Researcher: The target is a head-tail adaptor from Sphingomonas: MSEFAGSLTQRIELWERSQDRLATGASSETLSMVLSCLAAIVAEGAGAANEAMSVSAMPRFKVTVRRQSEFAIDQQVRWRGRRLVVRQIVDDPMLPDRLVLRCEEQR

The starting binder is an antibody Fv, with heavy chain (HC) and light chain (LC) each numbered sequentially: VH: EVQLVESGGGLVQPGGSLRLSCAASEFIYRFSFMSWVRQAPGKGLEWVSVIDLLGNTVYADSVKGRFTISRDSSKNTLYLQMNSLRAEDTAVYYCARLDFVLDKTYWGQGTLVTVSS VL: DIQMTQPPSPLFASVGDRVTITCRASQSIRKDLAWYQQKPGKAPKLLIYKATSLASGVPSRFSGSGSETEFTLTISSLQPDDFATYYCQQDLSYPYTFGQGTKVEIK

Predicted complex (target, then binder):
């Protein structure tokens, strides 16, 4: 617990899409901030064996956060002006106080 | 506008304890952090601690293990529990709210803590 | 930890002067830098955020510039109300840190 708590020194913003129906019946889409919180961030880099060998590999990050129900796949994590898309959420039953968001940088 | 009012400062002997409070006029928004910053007499600003919406905390090395930041969201109140106080902890303690939607920082007027025998 | 360095105090100036205050970071902080003004017995007041953005209600004679490791606060024409101490603060990652302050005093 204390090692986990002490590692959360990076501020992130969590953003998600919202869709509205216009008076015309058409949909419009916006990104809105869900929350801001502390996180731990570790680059997983293109140096990983299989991912490093991929021609199209995008930068990847492991984003560790305190457990919250509001984290979801396809949300955007903003960190230091970078936009990271949540590709996987790792919910380890041995570590119930946290979630690991495996993110890929968007672009 | 957000108003922050600190209280609980005073004179305390070395090794003693004190708890500071910061009453906020508005809810702690989910897009804000609450923080303590201190200033020793005649000296510069020193960041002390922060707490986020989820209860995660960070401390300056100079206070780690001795100070505890906490909040009571039902009372819109931020706390700083200060234990094992030292002369170098003598300062005005400011409560601050960092609002990341508005890109603003709100400050209280400060409360003086004097650690002296 | 990221150290913030400001030049020695005080800086002497006269009303009407152009005043420049510098701040250096020990490592890149991109544009995550704030400038604060403080007068004796008062709480700090935010002047500039994100290195260059003027905070609400701050006179336009104040401006900020710089990025990465070198930053400048400029007062284009010093007014009597501007005799104060000015602090830079990095807000890239915790622990956030302040410069030591630069006091602007009457010549």
């Amino acid at each position: 617990m204390s090692e986990f708590a002490g590692s959360l020194t990076q501020r992130i913003e969590l953003w998600e899409r919202s869709q509205d129906r216009l008076a015309t019946g058409a949909s419009s889409e916006t990104l809105s901030m869900v929350l801001s919180c502390l996180a731990a961030i570790v680059a997983e880099g293109a140096g990983a064996a299989n991912e490093a060998m991929s021609v199209s590999a995008m930068p990847r990050f492991k984003v560790t956060v305190r457990r919250q129900s509001e984290f979801a796949i396809d949300q955007q994590v903003r960190w230091r002006g970078r936009r990271l898309v949540v590709r996987q959420i790792v919910d380890d039953p041995m570590l119930p106080d946290r979630l690991v968001l495996r993110c890929e940088e968007q672009r | 506008e957000v108003q922050l009012v600190e209280s609980g400062g005073g004179l305390v002997q070395p090794g003693g304890s004190l708890r500071l409070s910061c009453a906020a006029s508005e809810f702690i928004y989910r897009f804000s952090f609450m923080s303590w910053v201190r200033q020793a007499p005649g000296k510069g600003l020193e960041w002390v601690s922060v707490i986020d919406l989820l209860g995660n905390t960070v401390y300056a090395d100079s206070v780690k293990g001795r100070f505890t930041i906490s909040r009571d969201s039902s009372k819109n109140t931020l706390y700083l529990q200060m234990n094992s106080l030292r002369a170098e902890d003598t300062a005005v303690y400011y409560c601050a709210r960092l609002d990341f939607v508005l890109d603003k920082t709100y400050w209280g007027q400060g409360t003086l803590v004097t650690v002296s025998s | 930890d990221i150290q913030m360095t400001q030049p020695p105090s005080p800086l002497f100036a006269s009303v009407g002067d152009r005043v420049t205050i510098t701040c250096r970071a020990s490592q890149s902080i991109r544009k995550d830098l704030a400038w604060y003004q403080q007068k004796p017995g008062k709480a700090p007041k935010l002047l500039i955020y994100k290195a260059t953005s003027l905070a609400s209600g701050v006179p336009s004679r104040f401006s900020g510039s710089g990025s990465e490791t070198e930053f400048t606060l400029t007062i284009s024409s010093l007014q009597p109300d501007d005799f104060a101490t000015y602090y830079c603060q990095q807000d890239l990652s915790y622990p956030y840190t302040f410069g030591q302050g630069t006091k602007v005093e009457i010549k």

Where does it sit?

Modeller: The HC covers the target's strand from Met33 to Leu38 and reaches Arg11, Arg66 and Glu70. The LC meets target Thr9, Leu38 and Arg80. All structures and outcomes here are model predictions, untested by experiment.

Researcher: HC Arg30 hydrogen-bonds to the backbone of target Val34 and Ser36 and forms a salt bridge with Glu70. Tighter or looser predicted binding after Arg30Tyr?

Modeller: Much looser, with no reliable placement on the target. Tyrosine cannot replace the charge pairing with Glu70, and its rigid ring may fit poorly beside the strand.

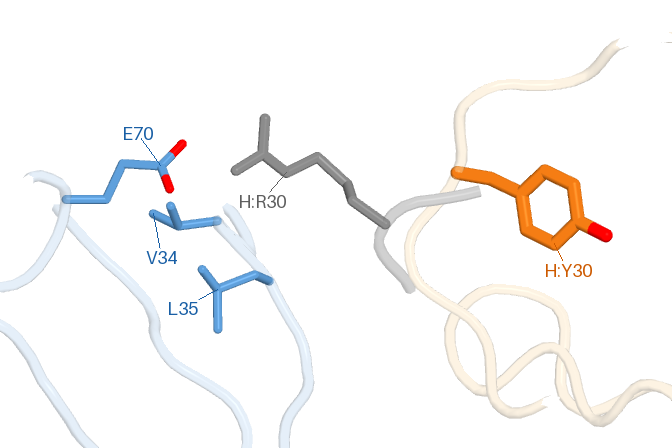
HC Arg30Tyr, with the old side chain gray, the new one orange, and target Val34, Leu35 and Glu70 blue. Only one of the repeated predictions is pictured each time, with dashes for its possible hydrogen bonds; only those that persist from model to model count as bonds in the text.

Researcher: HC Asp52 lies against target Cys37 and Leu38, hydrogen-bonding to the latter's backbone. HC Val101 touches target Met33, and LC Leu92 touches target Arg80. What are HC Asp52Leu, HC Val101Met and LC Leu92Glu together likely to do to binding?

Modeller: Likely diminish it sharply. No convincing complex emerges. Leucine cannot make the aspartate's hydrogen bond, a plausible cause, though the other changes may contribute.

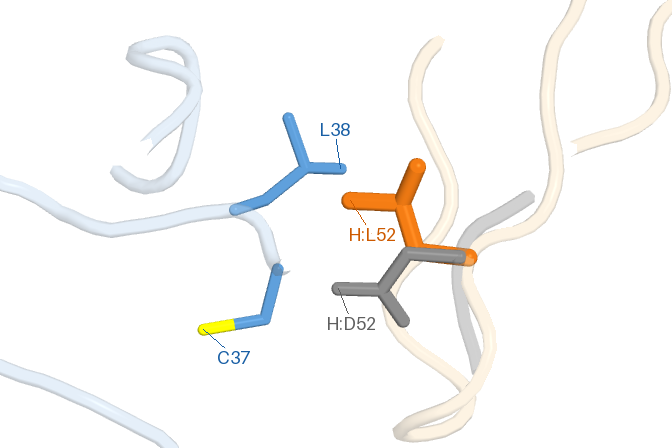
HC Asp52Leu beside target Cys37 and Leu38.

Researcher: Would HC Val101Leu alone, at that Met33 contact, be predicted to bind weaker or stronger than the start?

Modeller: Stronger, most likely, so this becomes the working design. Leucine still rests on target Met33, and its longer reach probably gives a snugger hydrophobic fit.

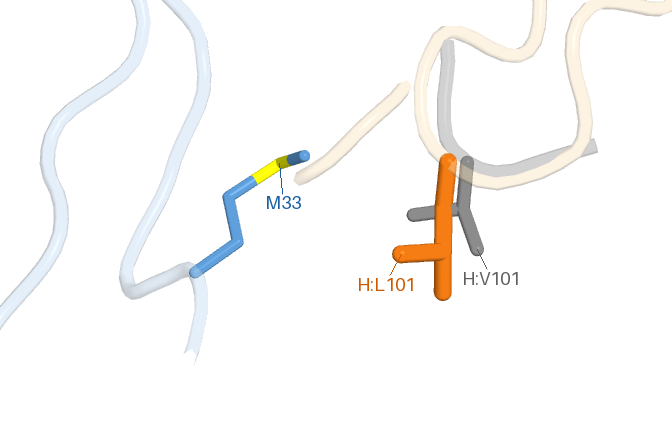
HC Val101Leu beside target Met33.

Researcher: HC Phe31 covers target Met33, Val34 and Leu35. LC Arg30 lies along target Arg80 and hydrogen-bonds to its backbone, while LC Ser93 grazes target Thr9, Gln10 and Arg80. With HC Phe31His, LC Arg30Glu and LC Ser93Thr, do we expect a stronger binder or a weaker one?

Modeller: A stronger one is predicted, and all three carry forward. HC His31 keeps only Met33, but LC Glu30 forms a salt bridge with Arg80, and LC Thr93 hydrogen-bonds to Thr9 and Gln10. Turning like charges into an opposite pair could explain the gain, as could the new hydrogen bonds. Their shares can't be separated.

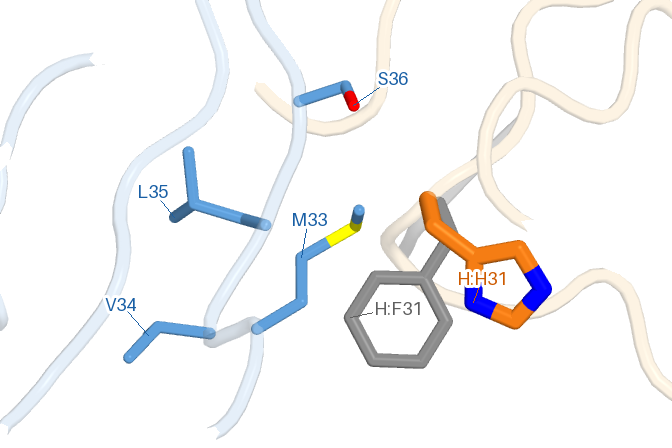
HC Phe31His beside target Met33, Val34, Leu35 and Ser36.

Researcher: Take HC Asp52Phe, HC Val58Leu and LC Tyr94Phe. Besides Asp52's hold on target Leu38, Val58 brushes target Leu8 and Leu38, and Tyr94 touches both Thr9 and Leu38, pairing backbones with Thr9. The predicted binding consequence?

Modeller: Decline, and a steep one, leaving the binding mode uncertain. All three border Leu38, so added bulk could crowd it, and phenylalanine also gives up the aspartate's hydrogen bond.

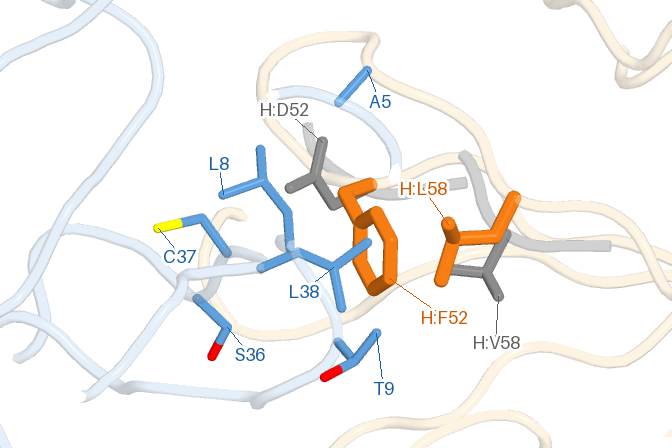
HC Asp52Phe and Val58Leu near target Leu8, Thr9, Cys37 and Leu38.

Researcher: HC Leu54 contacts target Cys37, Arg66 and Gln68. HC Asn56 touches target Leu8 and Leu38 and hydrogen-bonds to Arg66. Tighter or looser in the model after Leu54Phe and Asn56Tyr?

Modeller: Neither, really, so the working design stands. HC Phe54 extends to target Leu35, Glu70 and Phe71, and HC Tyr56 hydrogen-bonds to the target backbone at Phe4 and Gly6 through Leu8. However, the asparagine's bond to Arg66 goes, and HC His31 leaves Met33. Gains and losses may cancel.

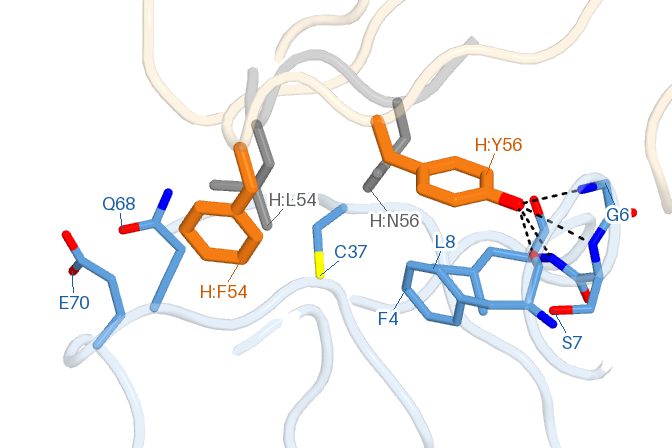
HC Asn56Tyr and Leu54Phe near target Phe4, Leu8, Cys37, Gln68 and Glu70.

Researcher: What are HC Leu54Asp, HC Leu101Phe and LC Leu92Lys likely to do to binding? Those leucines meet the target around Cys37, Met33 and Arg80, respectively.

Modeller: Likely reduce it greatly, with no dependable fit. Aspartate puts charge into a packing contact, lysine brings positive charge toward Arg80, and phenylalanine may be too large against Met33. Any could be responsible.

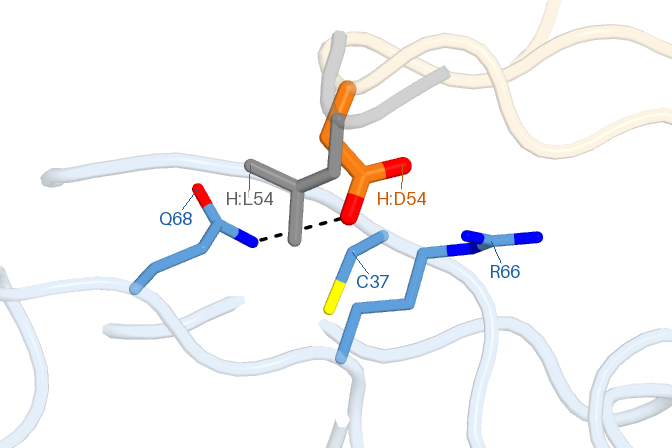
HC Leu54Asp beside target Cys37, Arg66 and Gln68.

Researcher: HC Phe100 leans on target Arg11, HC Leu101 on Met33, and LC Tyr94 on Thr9 and Leu38. Would HC Phe100Asn, HC Leu101Ile and LC Tyr94Trp give weaker or stronger predicted binding?

Modeller: Probably neither; roughly equal, and they aren't kept. HC Asn100 retains Arg11 and hydrogen-bonds to target Ser36, while the isoleucine and tryptophan preserve their predecessors' contacts. LC Asp91 and Tyr96 gain hydrogen bonds to Arg11, perhaps offsetting the lost phenyl ring.

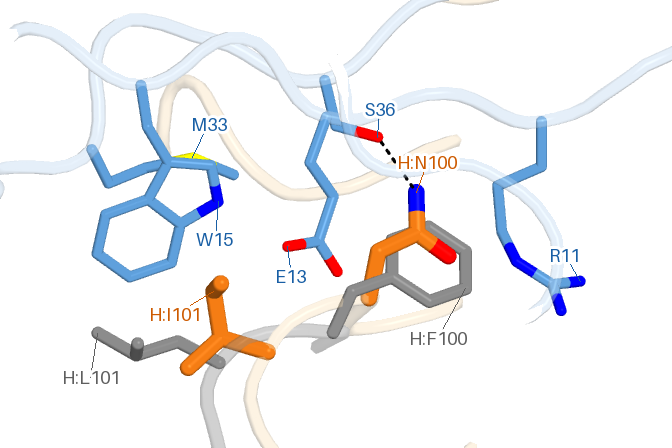
HC Phe100Asn and Leu101Ile near target Arg11, Met33 and Ser36.

Researcher: Consider HC Asp52Gly and LC Tyr94His, both at target Leu38, with HC Phe100Tyr at target Arg11. Which describes the prediction better, a stronger binder or a weaker one?

Modeller: A far weaker one is predicted, without a credible docked arrangement. Glycine removes the side chain that holds Leu38's backbone and may loosen the loop, although the two ring swaps remain suspects.

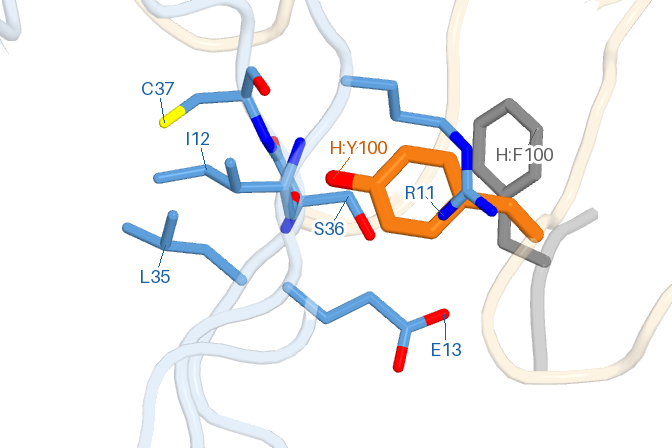
HC Phe100Tyr near target Arg11, Glu13 and Ser36.

Researcher: Now HC Asp52Glu, Leu54Ile and Phe100Leu, where the old residues meet target Leu38, Cys37 and Arg11, respectively. A verdict on the expected effect on binding?

Modeller: Decline. It is large, and the model again can't place the antibody reliably. Glutamate keeps the charge but is longer, so exact reach may matter at HC 52. Isoleucine's branching or the missing ring could also hurt.

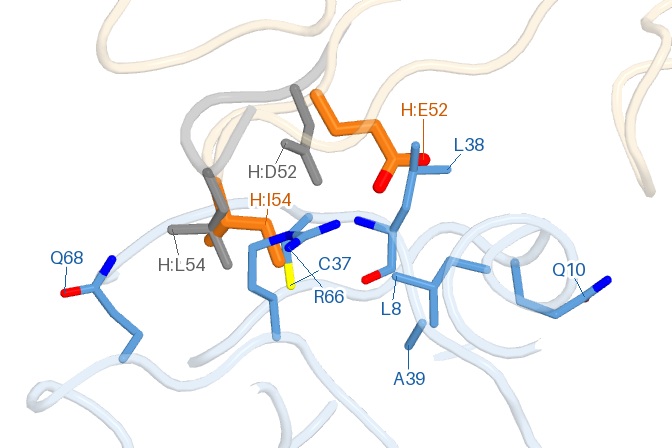
HC Leu54Ile and Asp52Glu near target Cys37, Leu38, Arg66 and Gln68.

Researcher: HC Lys104 has no consistent contact with the target. Tighter or looser predicted binding after Lys104Arg?

Modeller: Neither, really. Arginine keeps the charge and doesn't engage the target either, which probably explains it. Lysine stays.

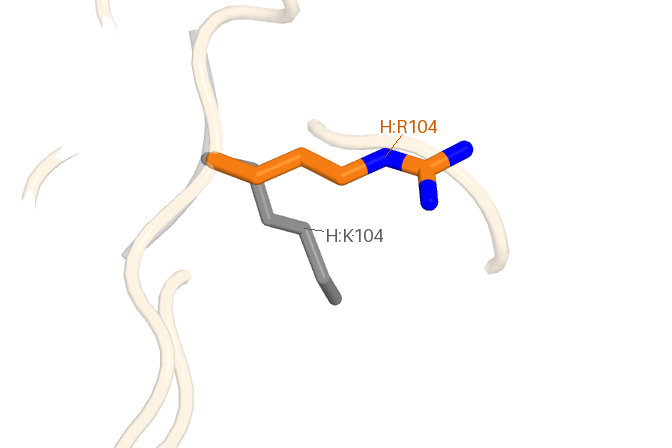
HC Lys104Arg, with no target residue close enough to draw.

Researcher: HC Arg30 now touches target Leu35 as well as pairing with Ser36 and Glu70. LC Thr93 hydrogen-bonds to target Thr9 and Gln10. What are HC Arg30Met and LC Thr93Tyr likely to do to binding?

Modeller: Likely diminish it. Methionine preserves the Leu35 contact and the backbone bond to Ser36, but loses the salt bridge. Tyrosine merely rests against Gln10. The missing polar interactions probably account for the drop, though either site could dominate.

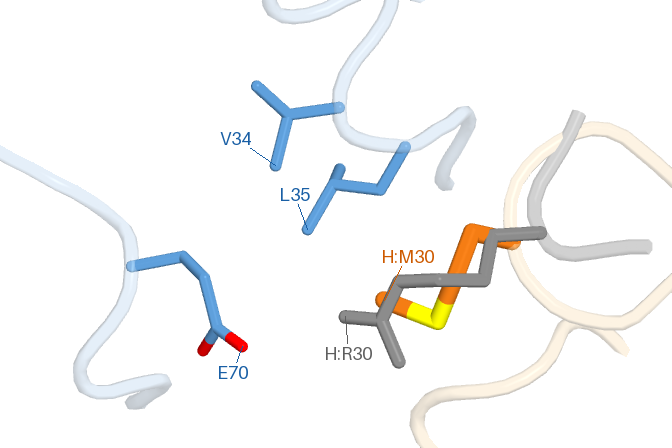
HC Arg30Met beside target Val34, Leu35 and Glu70.

Researcher: HC Leu53 has no stable target contact in the working design, and LC Asp32 only skims target Arg80. Would HC Leu53Ile with LC Asp32Leu be expected to bind weaker or stronger?

Modeller: Stronger, most likely, and both join the working design. HC Ile53 lightly touches target Leu35 and Ser36, and LC Leu32 settles against Arg80. An arginine's hydrocarbon stem can make a nonpolar contact, which may be worth more here than a poorly engaged acid. Neither change appears alone, so the credit is uncertain.

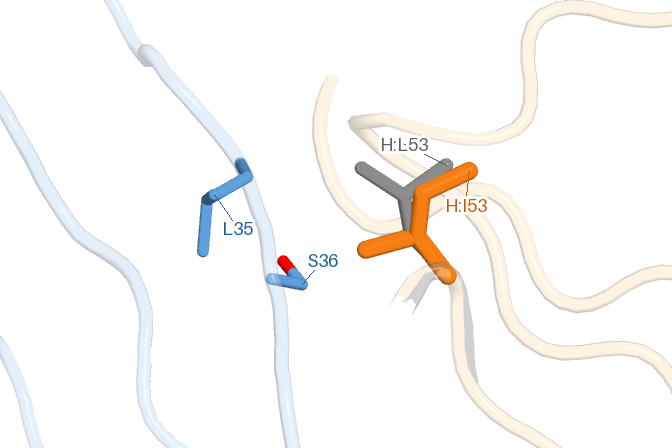
HC Leu53Ile beside target Leu35 and Ser36.

Researcher: HC Asn56 still sits against target Leu8 and Leu38 and hydrogen-bonds to Arg66. Is Asn56Arg predicted to make a stronger binder or a weaker one?

Modeller: A much weaker one, by prediction. The antibody shifts, the new arginine finds no lasting contact, and HC Phe100 loses its contact with target Ser36. Repulsion from Arg66 seems likelier than size alone, since tyrosine was accommodated here alongside Leu54Phe.

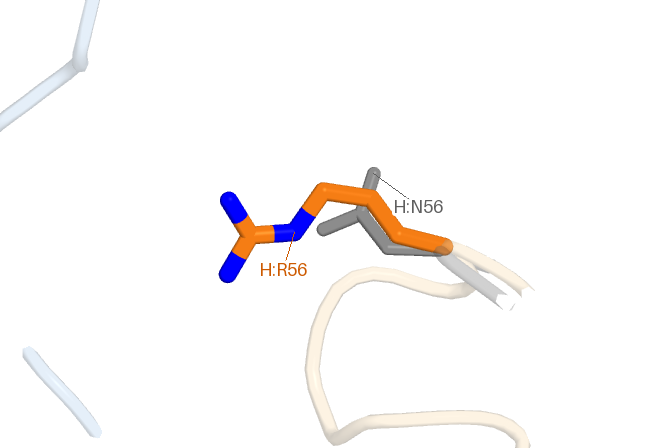
HC Asn56Arg, with no target residue near enough to show.

Researcher: Take HC Asp52Asn and Asn56Pro, at the hydrogen bonds to target Leu38 and Arg66, plus LC Tyr96Lys, where the tyrosine just reaches target Arg11. The predicted binding consequence?

Modeller: Decline, a severe one, with no trustworthy complex. Asparagine removes the charge at HC 52, proline constrains the loop and cannot bond to Arg66 through its side chain, and lysine may repel Arg11. The causes can't be disentangled.

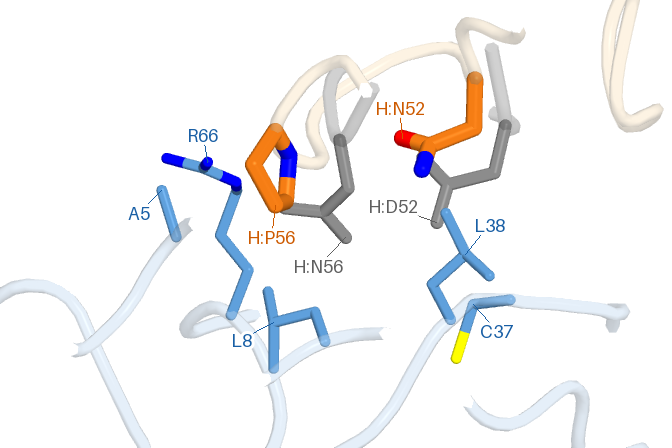
HC Asn56Pro and Asp52Asn near target Leu8, Cys37, Leu38 and Arg66.

Researcher: Which design comes out best overall?

Modeller: The one carrying HC Phe31His, Leu53Ile and Val101Leu with LC Arg30Glu, Asp32Leu and Ser93Thr. It is predicted to bind far better than the start, with a confidently modelled interface.

Its sequence is: VH: EVQLVESGGGLVQPGGSLRLSCAASEFIYRHSFMSWVRQAPGKGLEWVSVIDILGNTVYADSVKGRFTISRDSSKNTLYLQMNSLRAEDTAVYYCARLDFLLDKTYWGQGTLVTVSS VL: DIQMTQPPSPLFASVGDRVTITCRASQSIEKLLAWYQQKPGKAPKLLIYKATSLASGVPSRFSGSGSETEFTLTISSLQPDDFATYYCQQDLTYPYTFGQGTKVEIK

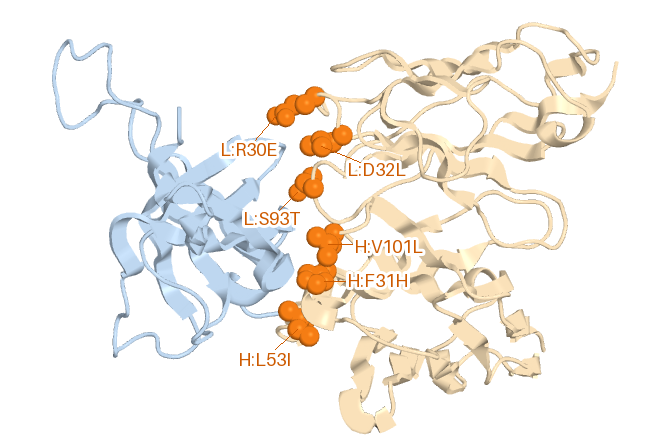
The final complex, with the target pale blue, the binder pale orange, and side chains that differ from the start as orange spheres.

Researcher: What does this target want from a binder?

Modeller: The predictions favor a close fit along its Met33 to Leu38 strand: arginine at HC 30 pairing with Glu70, leucine at HC 101 against Met33, the unchanged HC Phe33 over Ser36 to Leu38, and a hydrophobic residue at HC 54. They also favor aspartate at HC 52 for Leu38's backbone. Every design replacing it fares badly, though always with other changes present.

The target's arginines appear to prefer neutral or acidic partners: HC Asn56 at Arg66, and LC Glu30 flanked by Leu32 and Leu92 at Arg80. Near target Thr9 and Gln10, the favored arrangement is a small hydrogen-bonding threonine at LC 93 and a large aromatic at LC 94.

The predictions argue against positive charge facing those arginines, and against giving up the Glu70 salt bridge or the hydrogen bond to Leu38. Larger rings at HC 54 and 56 widen the contact area without improving predicted binding.